The target is a DNA-binding HxlR family transcriptional regulator from an unclassified Paenibacillus.

Target sequence: MYCAKSQTKFEKAMAIISTRWCVLIVYQLLLGPRRFSEIESAIHISSRLLTERLKYLEHEGIVKHDWMRYSLTKKGLAMEDTIRNIENWAIN

Starting antibody Fv, numbered sequentially along each chain: VH: QVQLLQGGAGLLKPSETLSLTCAVYGGSFGSYVWSWIRQPPGKGLEWIGEISANGRTAYNPSLESRISISVDTSKNQVFLRVRFVTAADTAVYFCSGTPTDDDEDDDPGIWGQGTMVTVSS VL: DIVMTQSPLSLPVTPGEPASISCRSSQSLVEHEDRQLLVWYLQKPGQAPHLLIYLASERGSGVPGRFSGSGSGTDFTLKISRVEVEDVGVYYCMQGKDAPETFGQGTKLEIK

Here is the predicted structure of the unmutated complex.
């Protein structure tokens, strides 16, 4: 059995990363603020599922929105290096 | 309170490059998406394009081949360039900003005063 | 591109009377159930446009309560409950759902 505190941190991070679409949404928003329709078409996600994922990411403090666009919070932007490392790893 | 002050050349000959600036005061430059909109004399409004503080753009497809929008975050400035202008580019050009934070203190739309640009025949 | 169609294009009004402006889009402006990506602007003579209504029904900061927006999907209405002389200008609807953002033709409100 793993250390509960260590597993809780890692399990929480993995819940965000492994929830389908969440990393791809964050990746789109690293490019700057995006309209819902721009995210939807870029990653080929259904409107219903995108709504659910954006609400999840907002609840986690990763994404914010105004009346038109979604963007990353400071917490969301902090994922940039992790996402870039995944991208670099995948190229090899 | 965010304020937008516009500058740049107002009279051009055909085939020249239009260059306009929009200086941003009194706010966080990186918290906005900046847009350019134009209005020919006596006519309606046409969206030209937008840019975020990190440099990402989206352009009106009708103008895309001739325009570029850029930012200088060290000077809090937004720029518009339109190449190969014609008389059809004669218009008042506005810069506008939309905040990316839905803080209730921020109005979702602010506009500069406009710059009249005339392209001679 | 989403086409925005306004009516009427000219609207003469007596001060104190109500006014109503219609805006129709060629596609639904619903992003998801609760968000209608429709904006109303007023451009007073010699000025830049300024925000009246966003999300179809939300008043911008400092906008008088006599202005209201309604509608959904493809059909939207701006109402002025009692027109004042300062309300003179051109009213534009705009959609913010897709780039390019597109405007209606404008409705010129005049005092008759």
């Amino acid at each position: 059995m793993y250390c509960a505190k260590s597993q809780t941190k890692f399990e929480k991070a993995m819940a965000i990363i492994s929830t389908r679409w969440c990393v791809l949404i964050v990746y789109q928003l690293l490019l700057g603020p995006r309209r819902f329709s721009e995210i939807e078409s870029a990653i080929h996600i259904s409107s219903r599922l995108l709504t659910e994922r954006l609400k999840y990411l907002e609840h986690e403090g990763i994404v914010k929105h105004d009346w038109m666009r979604y963007s990353l919070t400071k917490k969301g932007l902090a994922m940039e290096d992790t996402i870039r490392n995944i991208e670099n790893w995948a190229i090899n | 309170q965010v304020q937008l002050l516009q500058g740049g050349a107002g009279l051009l000959k055909p085939s020249e490059t239009l260059s306009l600036t929009c200086a941003v005061y009194g706010g966080s430059f990186g918290s906005y998406v900046w847009s350019w909109i134009r209005q020919p004399p006596g006519k309606g409004l046409e969206w030209i394009g937008e840019i975020s503080a990190n440099g990402r753009t989206a352009y009106n497809p009708s103008l895309e081949s001739r325009i570029s929008i850029s930012v200088d975050t060290s000077k809090n400035q937004v720029f518009l360039r339109v190449r190969f202008v014609t008389a059809a580019d004669t218009a008042v050009y506005f810069c506008s900003g939309t905040p990316t934070d839905d803080d209730e203190d921020d109005d979702p739309g602010i506009w500069g005063q406009g710059t009249m640009v005339t392209v001679s025949s | 591109d989403i086409v925005m169609t306004q009516s009427p294009l000219s609207l003469p009004v007596t001060p104190g009377e109500p006014a109503s402006i219609s805006c129709r889009s060629s596609q639904s402006l619903v992003e998801h159930e609760d968000r209608q990506l429709l904006v109303w602007y007023l451009q007073k003579p010699g000025q830049a446009p300024h925000l009246l209504i966003y999300l179809a029904s939300e008043r911008g900061s400092g906008v008088p309560g006599r202005f209201s927006g309604s509608g959904s999907g493809t059909d939207f209405t701006l109402k002025i409950s009692r027109v004042e002389v300062e309300d003179v200008g051109v009213y534009y609807c705009m959609q913010g759902k897709d780039a390019p953002e597109t405007f209606g033709q404008g409705t010129k409100l005049e005092i008759k």

Nothing here is measured; all structures and effects on binding are model predictions.

Mutant 1 pairs heavy R56T with light D98G, and computed binding is essentially unchanged. In CDR-H2, T56 still rests on target L31, gains a hydrogen bond to its backbone and removes a positive charge beside target R34, though packing on R34 goes too. In CDR-L3, G98 gives up a hydrogen bond to target S37. Gains and losses may cancel, and the starting Fv remains the working design.

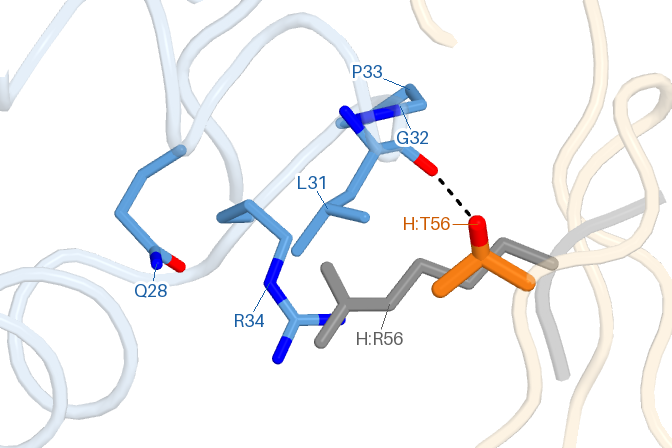
Heavy R56T, old side chain gray and new orange, with target L31, P33 and R34 in blue. Throughout, dashed lines are the polar contacts of just the one model drawn; some don't hold up in repeat predictions, and the text doesn't count them.

Mutant 2 combines heavy D102G with light H32Q, R35W and A99E, and is strongly disfavored by the calculation. It yields no reliable structure, so only the old contacts are known. In CDR-L1, H32 touches target F36 and hydrogen-bonds to target Y70, while light R35 bonds to the backbone of target D66 and W67. Disrupting these bonds is a plausible cause, but no mutation is isolated. All are dropped.

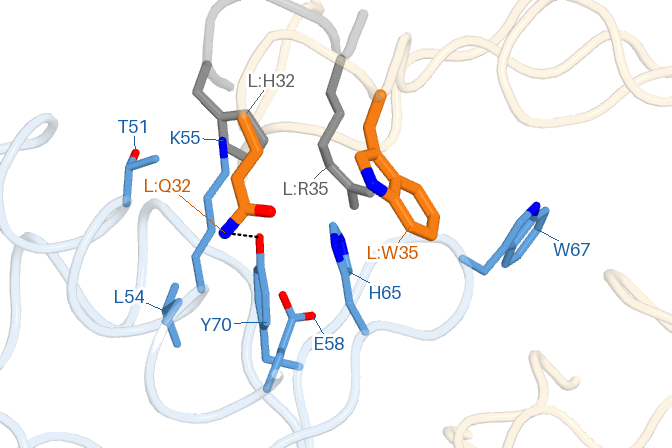
Light R35W and H32Q with target H65, W67 and Y70.

Mutant 3, heavy T100I in CDR-H3, leaves computed binding about level. Threonine and isoleucine both lie against target P33, suggesting that a branched side chain serves with or without a hydroxyl. The working design keeps T100.

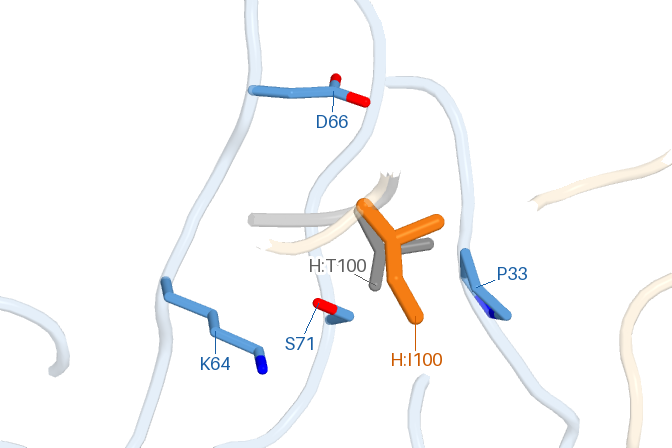
Heavy T100I with target P33, K64, D66 and S71.

Mutant 4 is light Y54I, a framework mutation predicted to be neutral. Isoleucine preserves the contact with target W67, so an aromatic ring seems unnecessary here. Neighbors rearrange: light R35 and L37 stop packing against W67, heavy T98 starts, and light E31 reaches target Y70. The mutation is not kept.

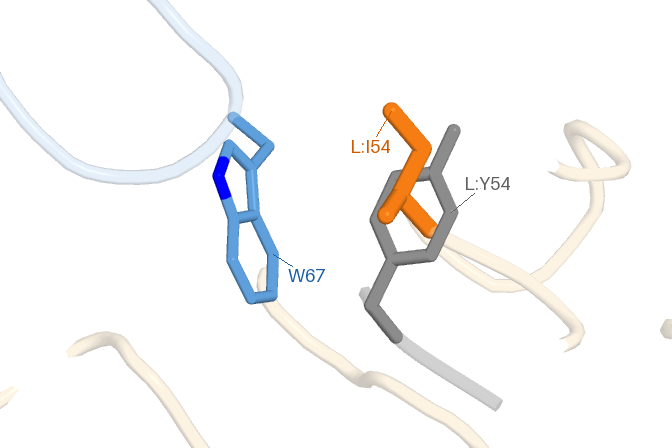
Light Y54I with target W67.

Mutant 5, heavy P108R with light Y54A, is neither favored nor disfavored. Both the arginine in CDR-H3 and the small alanine still touch target W67. Light L37 loses that tryptophan while heavy T98 and light L51 gain it, so its broad ring appears to accept several arrangements of neighbors. The working design stands.

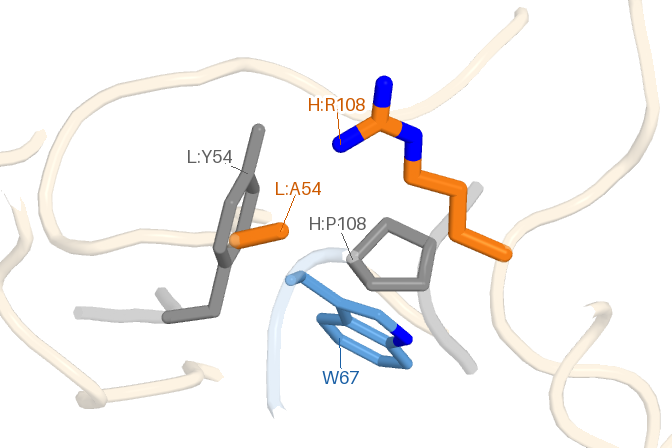
Heavy P108R and light Y54A with target W67.

Mutant 6 carries light H32A and G96P and is predicted to stabilize the complex. In CDR-L3, P96 retains the backbone hydrogen bond to target R35 and adds nonpolar contact with target W67 and M68; it may also stiffen the loop. Light A32 only grazes target F36 and Y70, which the histidine engages. The proline is the likelier source of the gain, though neither mutation is tested alone. Both enter the working design.

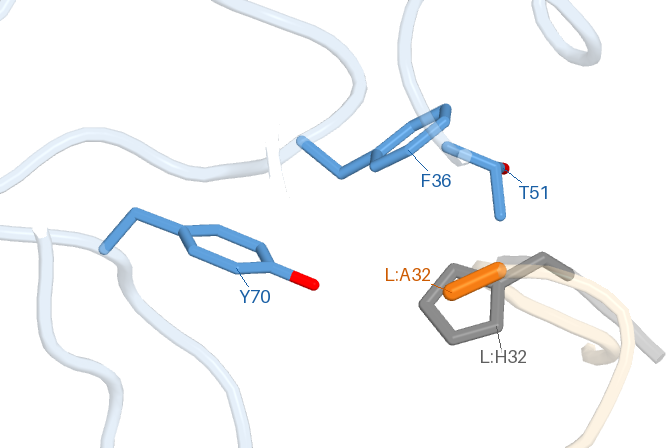
Light H32A with target F36, T51 and Y70.

In mutant 7, heavy D102N joins light E33D, D98T and A99S, and computed binding goes down. Heavy N102 gains a hydrogen bond to the target H65 backbone, and light D33 gains one to target Y70. Light S99 stays peripheral. However, target S37 loses its bonds to both light D98 and the light K97 backbone, a loosening of CDR-L3 that may outweigh the additions. The set is discarded.

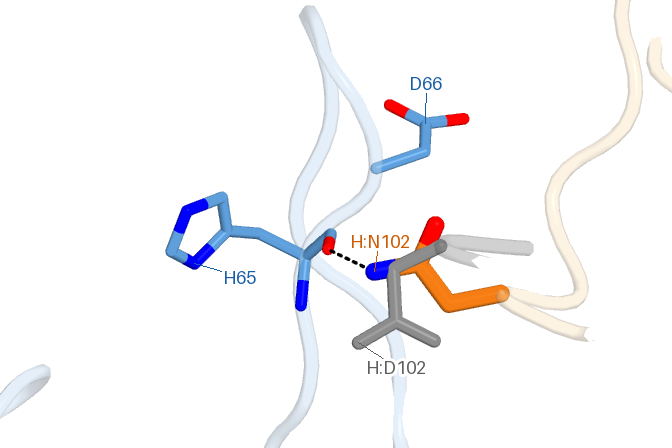
Heavy D102N with target H65 and D66.

Mutant 8, heavy D102S with light E31L, R35F and L55I, is predicted to destabilize the complex severely. The model cannot place it with confidence. In the working design, light E31 lies against target F36, light L55 meets target W67, and light R35 now hydrogen-bonds to target H65 and Y70. A phenylalanine side chain cannot make those bonds, which may contribute. Nothing carries forward.

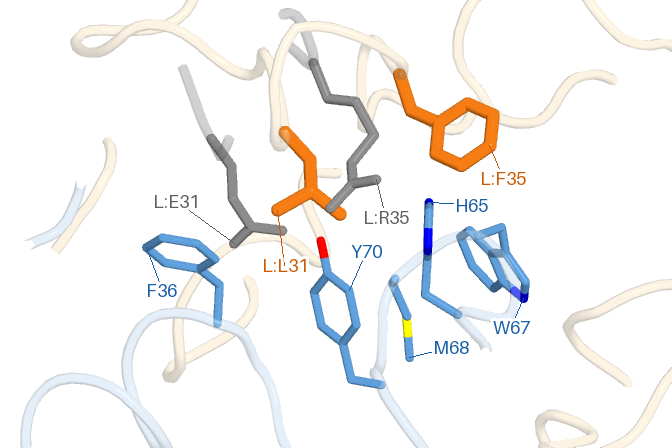
Light R35F and E31L with target F36, H65, W67 and Y70.

With mutant 9, heavy N54R alone, computed binding goes up. The CDR-H2 asparagine hydrogen-bonds to the backbone of target L31. Arginine instead bonds to the backbone of target L30, lies along L31 and forms a salt bridge with target E80. Its length and charge probably let it cover a nonpolar patch and reach the acid beyond. Heavy S52 also picks up the L31 backbone. The working design takes R54.

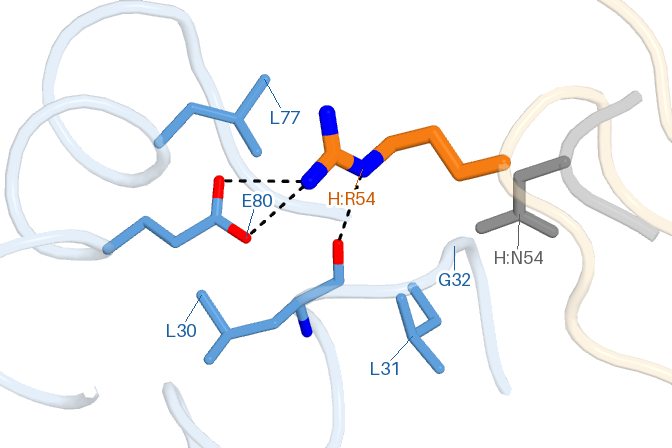
Heavy N54R with target L30, L31, L77 and E80.

Mutant 10 brings together heavy R54N, R56N and P108L and light E33G, and the calculation disfavors it. The reversion at heavy 54 removes the salt bridge to target E80. Heavy R56 by now pairs with target E38 and bonds to the target P33 backbone, whereas N56 merely touches target L31. Heavy L108 still meets target W67, and light E33 has little contact to lose. The missing salt bridges are the likely cost, and the mutant is set aside.

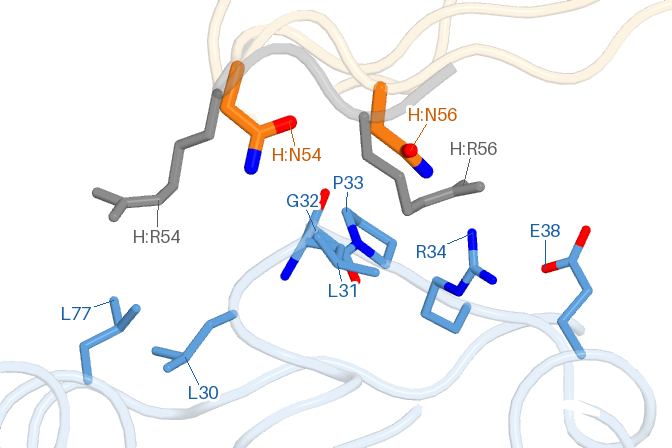
Heavy R56N and R54N with target L30, L31, P33 and E38.

Mutant 11, heavy T100N with light L37F, K97Y and D98E, lowers computed binding. Heavy N100 stays on target P33, and light F37 shifts from target W67 to M68. Light Y97 and E98 both lack the earlier hydrogen bonds to target S37. This echoes mutant 7, although the other mutations may share the blame. None is retained.

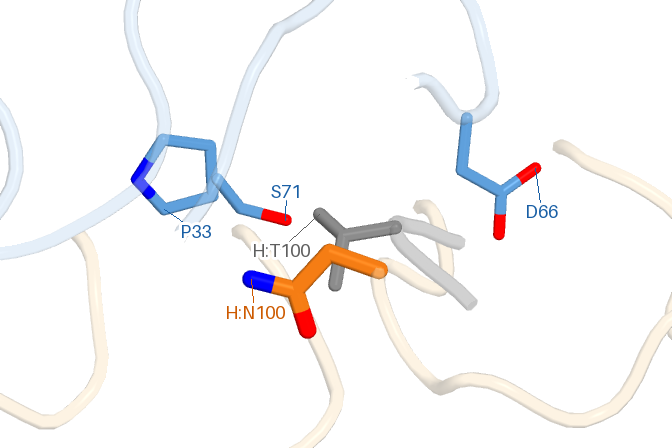
Heavy T100N with target P33, D66 and S71.

Mutant 12 contains heavy S52F, R56K and T100S plus light R35K, and is predicted to destabilize the complex. Heavy F52 trades a hydrogen bond for packing against target G32 and P33, and heavy S100 adds a backbone bond to target S71. Heavy K56 loses the bridge to target E38 yet remains near positive target R34, and light K35 loses the bonds to target H65 and Y70. Charge alone apparently cannot replace arginine's broad hydrogen-bonding tip. The working design is unchanged.

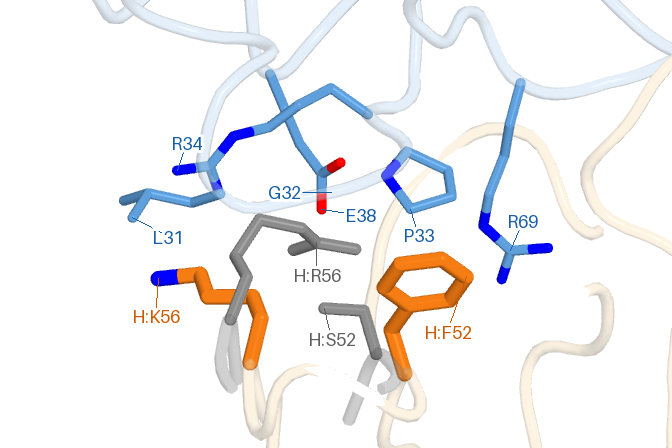
Heavy R56K and S52F with target G32, P33, R34 and E38.

For mutant 13, heavy T100D and D102E with light E31R and A32G, computed binding falls sharply. Light E31 and A32 both rest on target F36 in the working design. Light R31 turns instead to target W67, M68 and Y70, and light G32 makes no lasting contact. Heavy D100 keeps target P33, and heavy E102 reaches target K64. Uncovering F36 may be costly despite the new contacts, as may placing an acid against P33. The mutant is rejected.

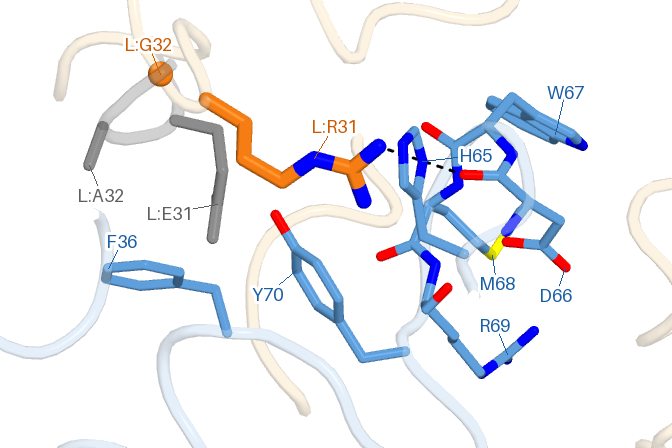
Light E31R and A32G with target F36, W67, M68 and Y70.

Mutant 14, heavy G55A and T98D, makes no appreciable difference to predicted stability. Heavy 55 only brushes target L31 either way. In CDR-H3, D98 turns a marginal contact into a salt bridge with target R69. That arginine already pairs with heavy E50 and light E101, so another acid may barely repay the cost of shedding water. Neither mutation is adopted.

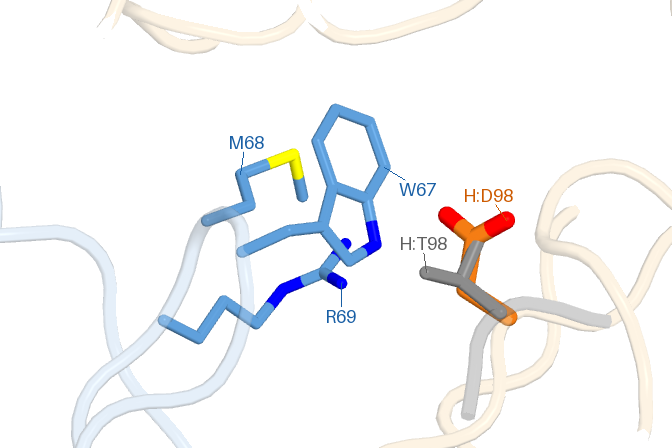
Heavy T98D with target W67, M68 and R69.

Mutant 15 combines heavy S52H and T98Q with light D98Q and A99V, and is favored by the calculation. Heavy H52 exchanges its bond to the target L31 backbone for packing against target G32 and P33, while heavy R56 takes up that backbone. Heavy Q98 reaches target M68, and light V99 settles against target R35 and E38. Hydrogen bonds from light 98 to target S37 and from light R35 to target H65 disappear. Broader packing plausibly outweighs them, and the mutations join the working design as a group.

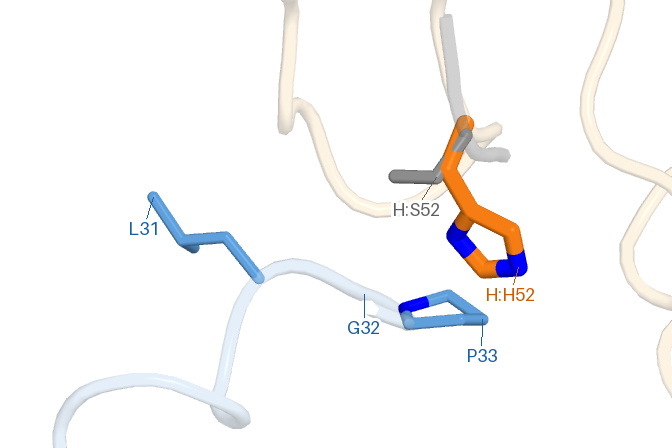
Heavy S52H with target L31, G32 and P33.

In mutant 16, heavy Q98S, P99G and D102N accompany light L37M, and computed binding holds steady. Heavy S98 largely lets go of target M68, while light M37 moves onto it from target W67, perhaps compensating. Heavy 99 and 102 remain at the fringe near target D66. These mutations are left out.

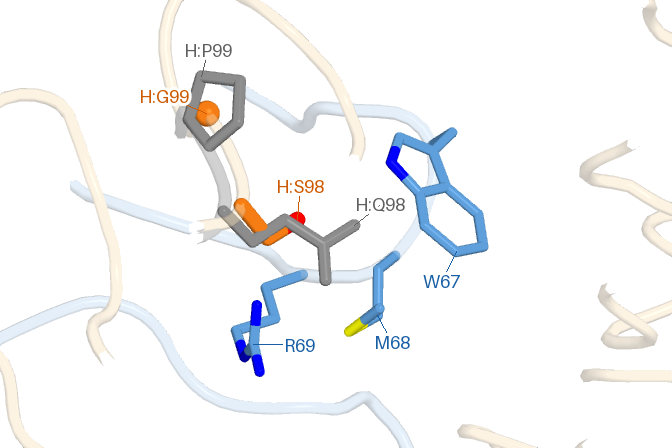
Heavy Q98S and P99G with target W67, M68 and R69.

The best design overall is mutant 15, with predicted binding far above that of the start and a confidently modelled interface. It carries heavy S52H, N54R and T98Q and light H32A, G96P, D98Q and A99V.

Final sequence: VH: QVQLLQGGAGLLKPSETLSLTCAVYGGSFGSYVWSWIRQPPGKGLEWIGEIHARGRTAYNPSLESRISISVDTSKNQVFLRVRFVTAADTAVYFCSGQPTDDDEDDDPGIWGQGTMVTVSS VL: DIVMTQSPLSLPVTPGEPASISCRSSQSLVEAEDRQLLVWYLQKPGQAPHLLIYLASERGSGVPGRFSGSGSGTDFTLKISRVEVEDVGVYYCMQPKQVPETFGQGTKLEIK

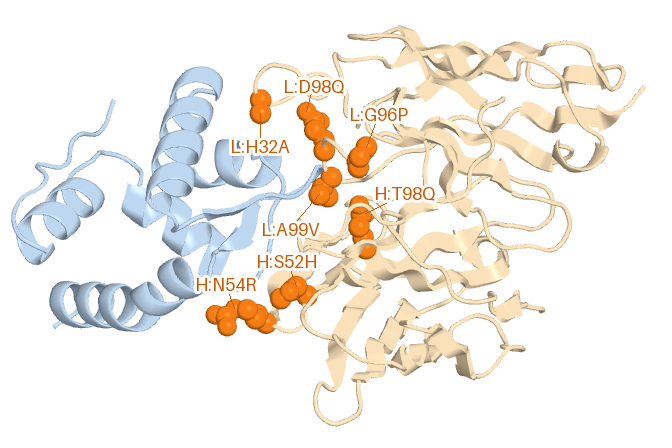
The final complex, target pale blue and binder pale orange, with side chains that differ from the start as orange spheres.

The predictions favor arginine at heavy 54, spanning target L31 to reach E80, the only gain traced to a single mutation. Heavy R56 complements it at target E38, although threonine is tolerated there in the starting design. The acids heavy E50 and light E101 pair with target R35 and R69, but are never varied. Added packing accompanies the other gains: light P96 at target W67 and M68, heavy H52 at target G32 and P33, and light V99 at target R35 and E38. Light 54 accepts smaller nonpolar residues, and heavy 100 takes threonine or isoleucine.

The cautions are less certain because they come from combined mutations. The calculation disfavors designs that replace light R35 with an aromatic residue or lysine, pull light 31 and 32 off target F36, or break both CDR-L3 bonds to target S37. The bond from light 98 seems dispensable while the light 97 backbone holds. An extra hydrogen bond or salt bridge does not by itself ensure better predicted binding.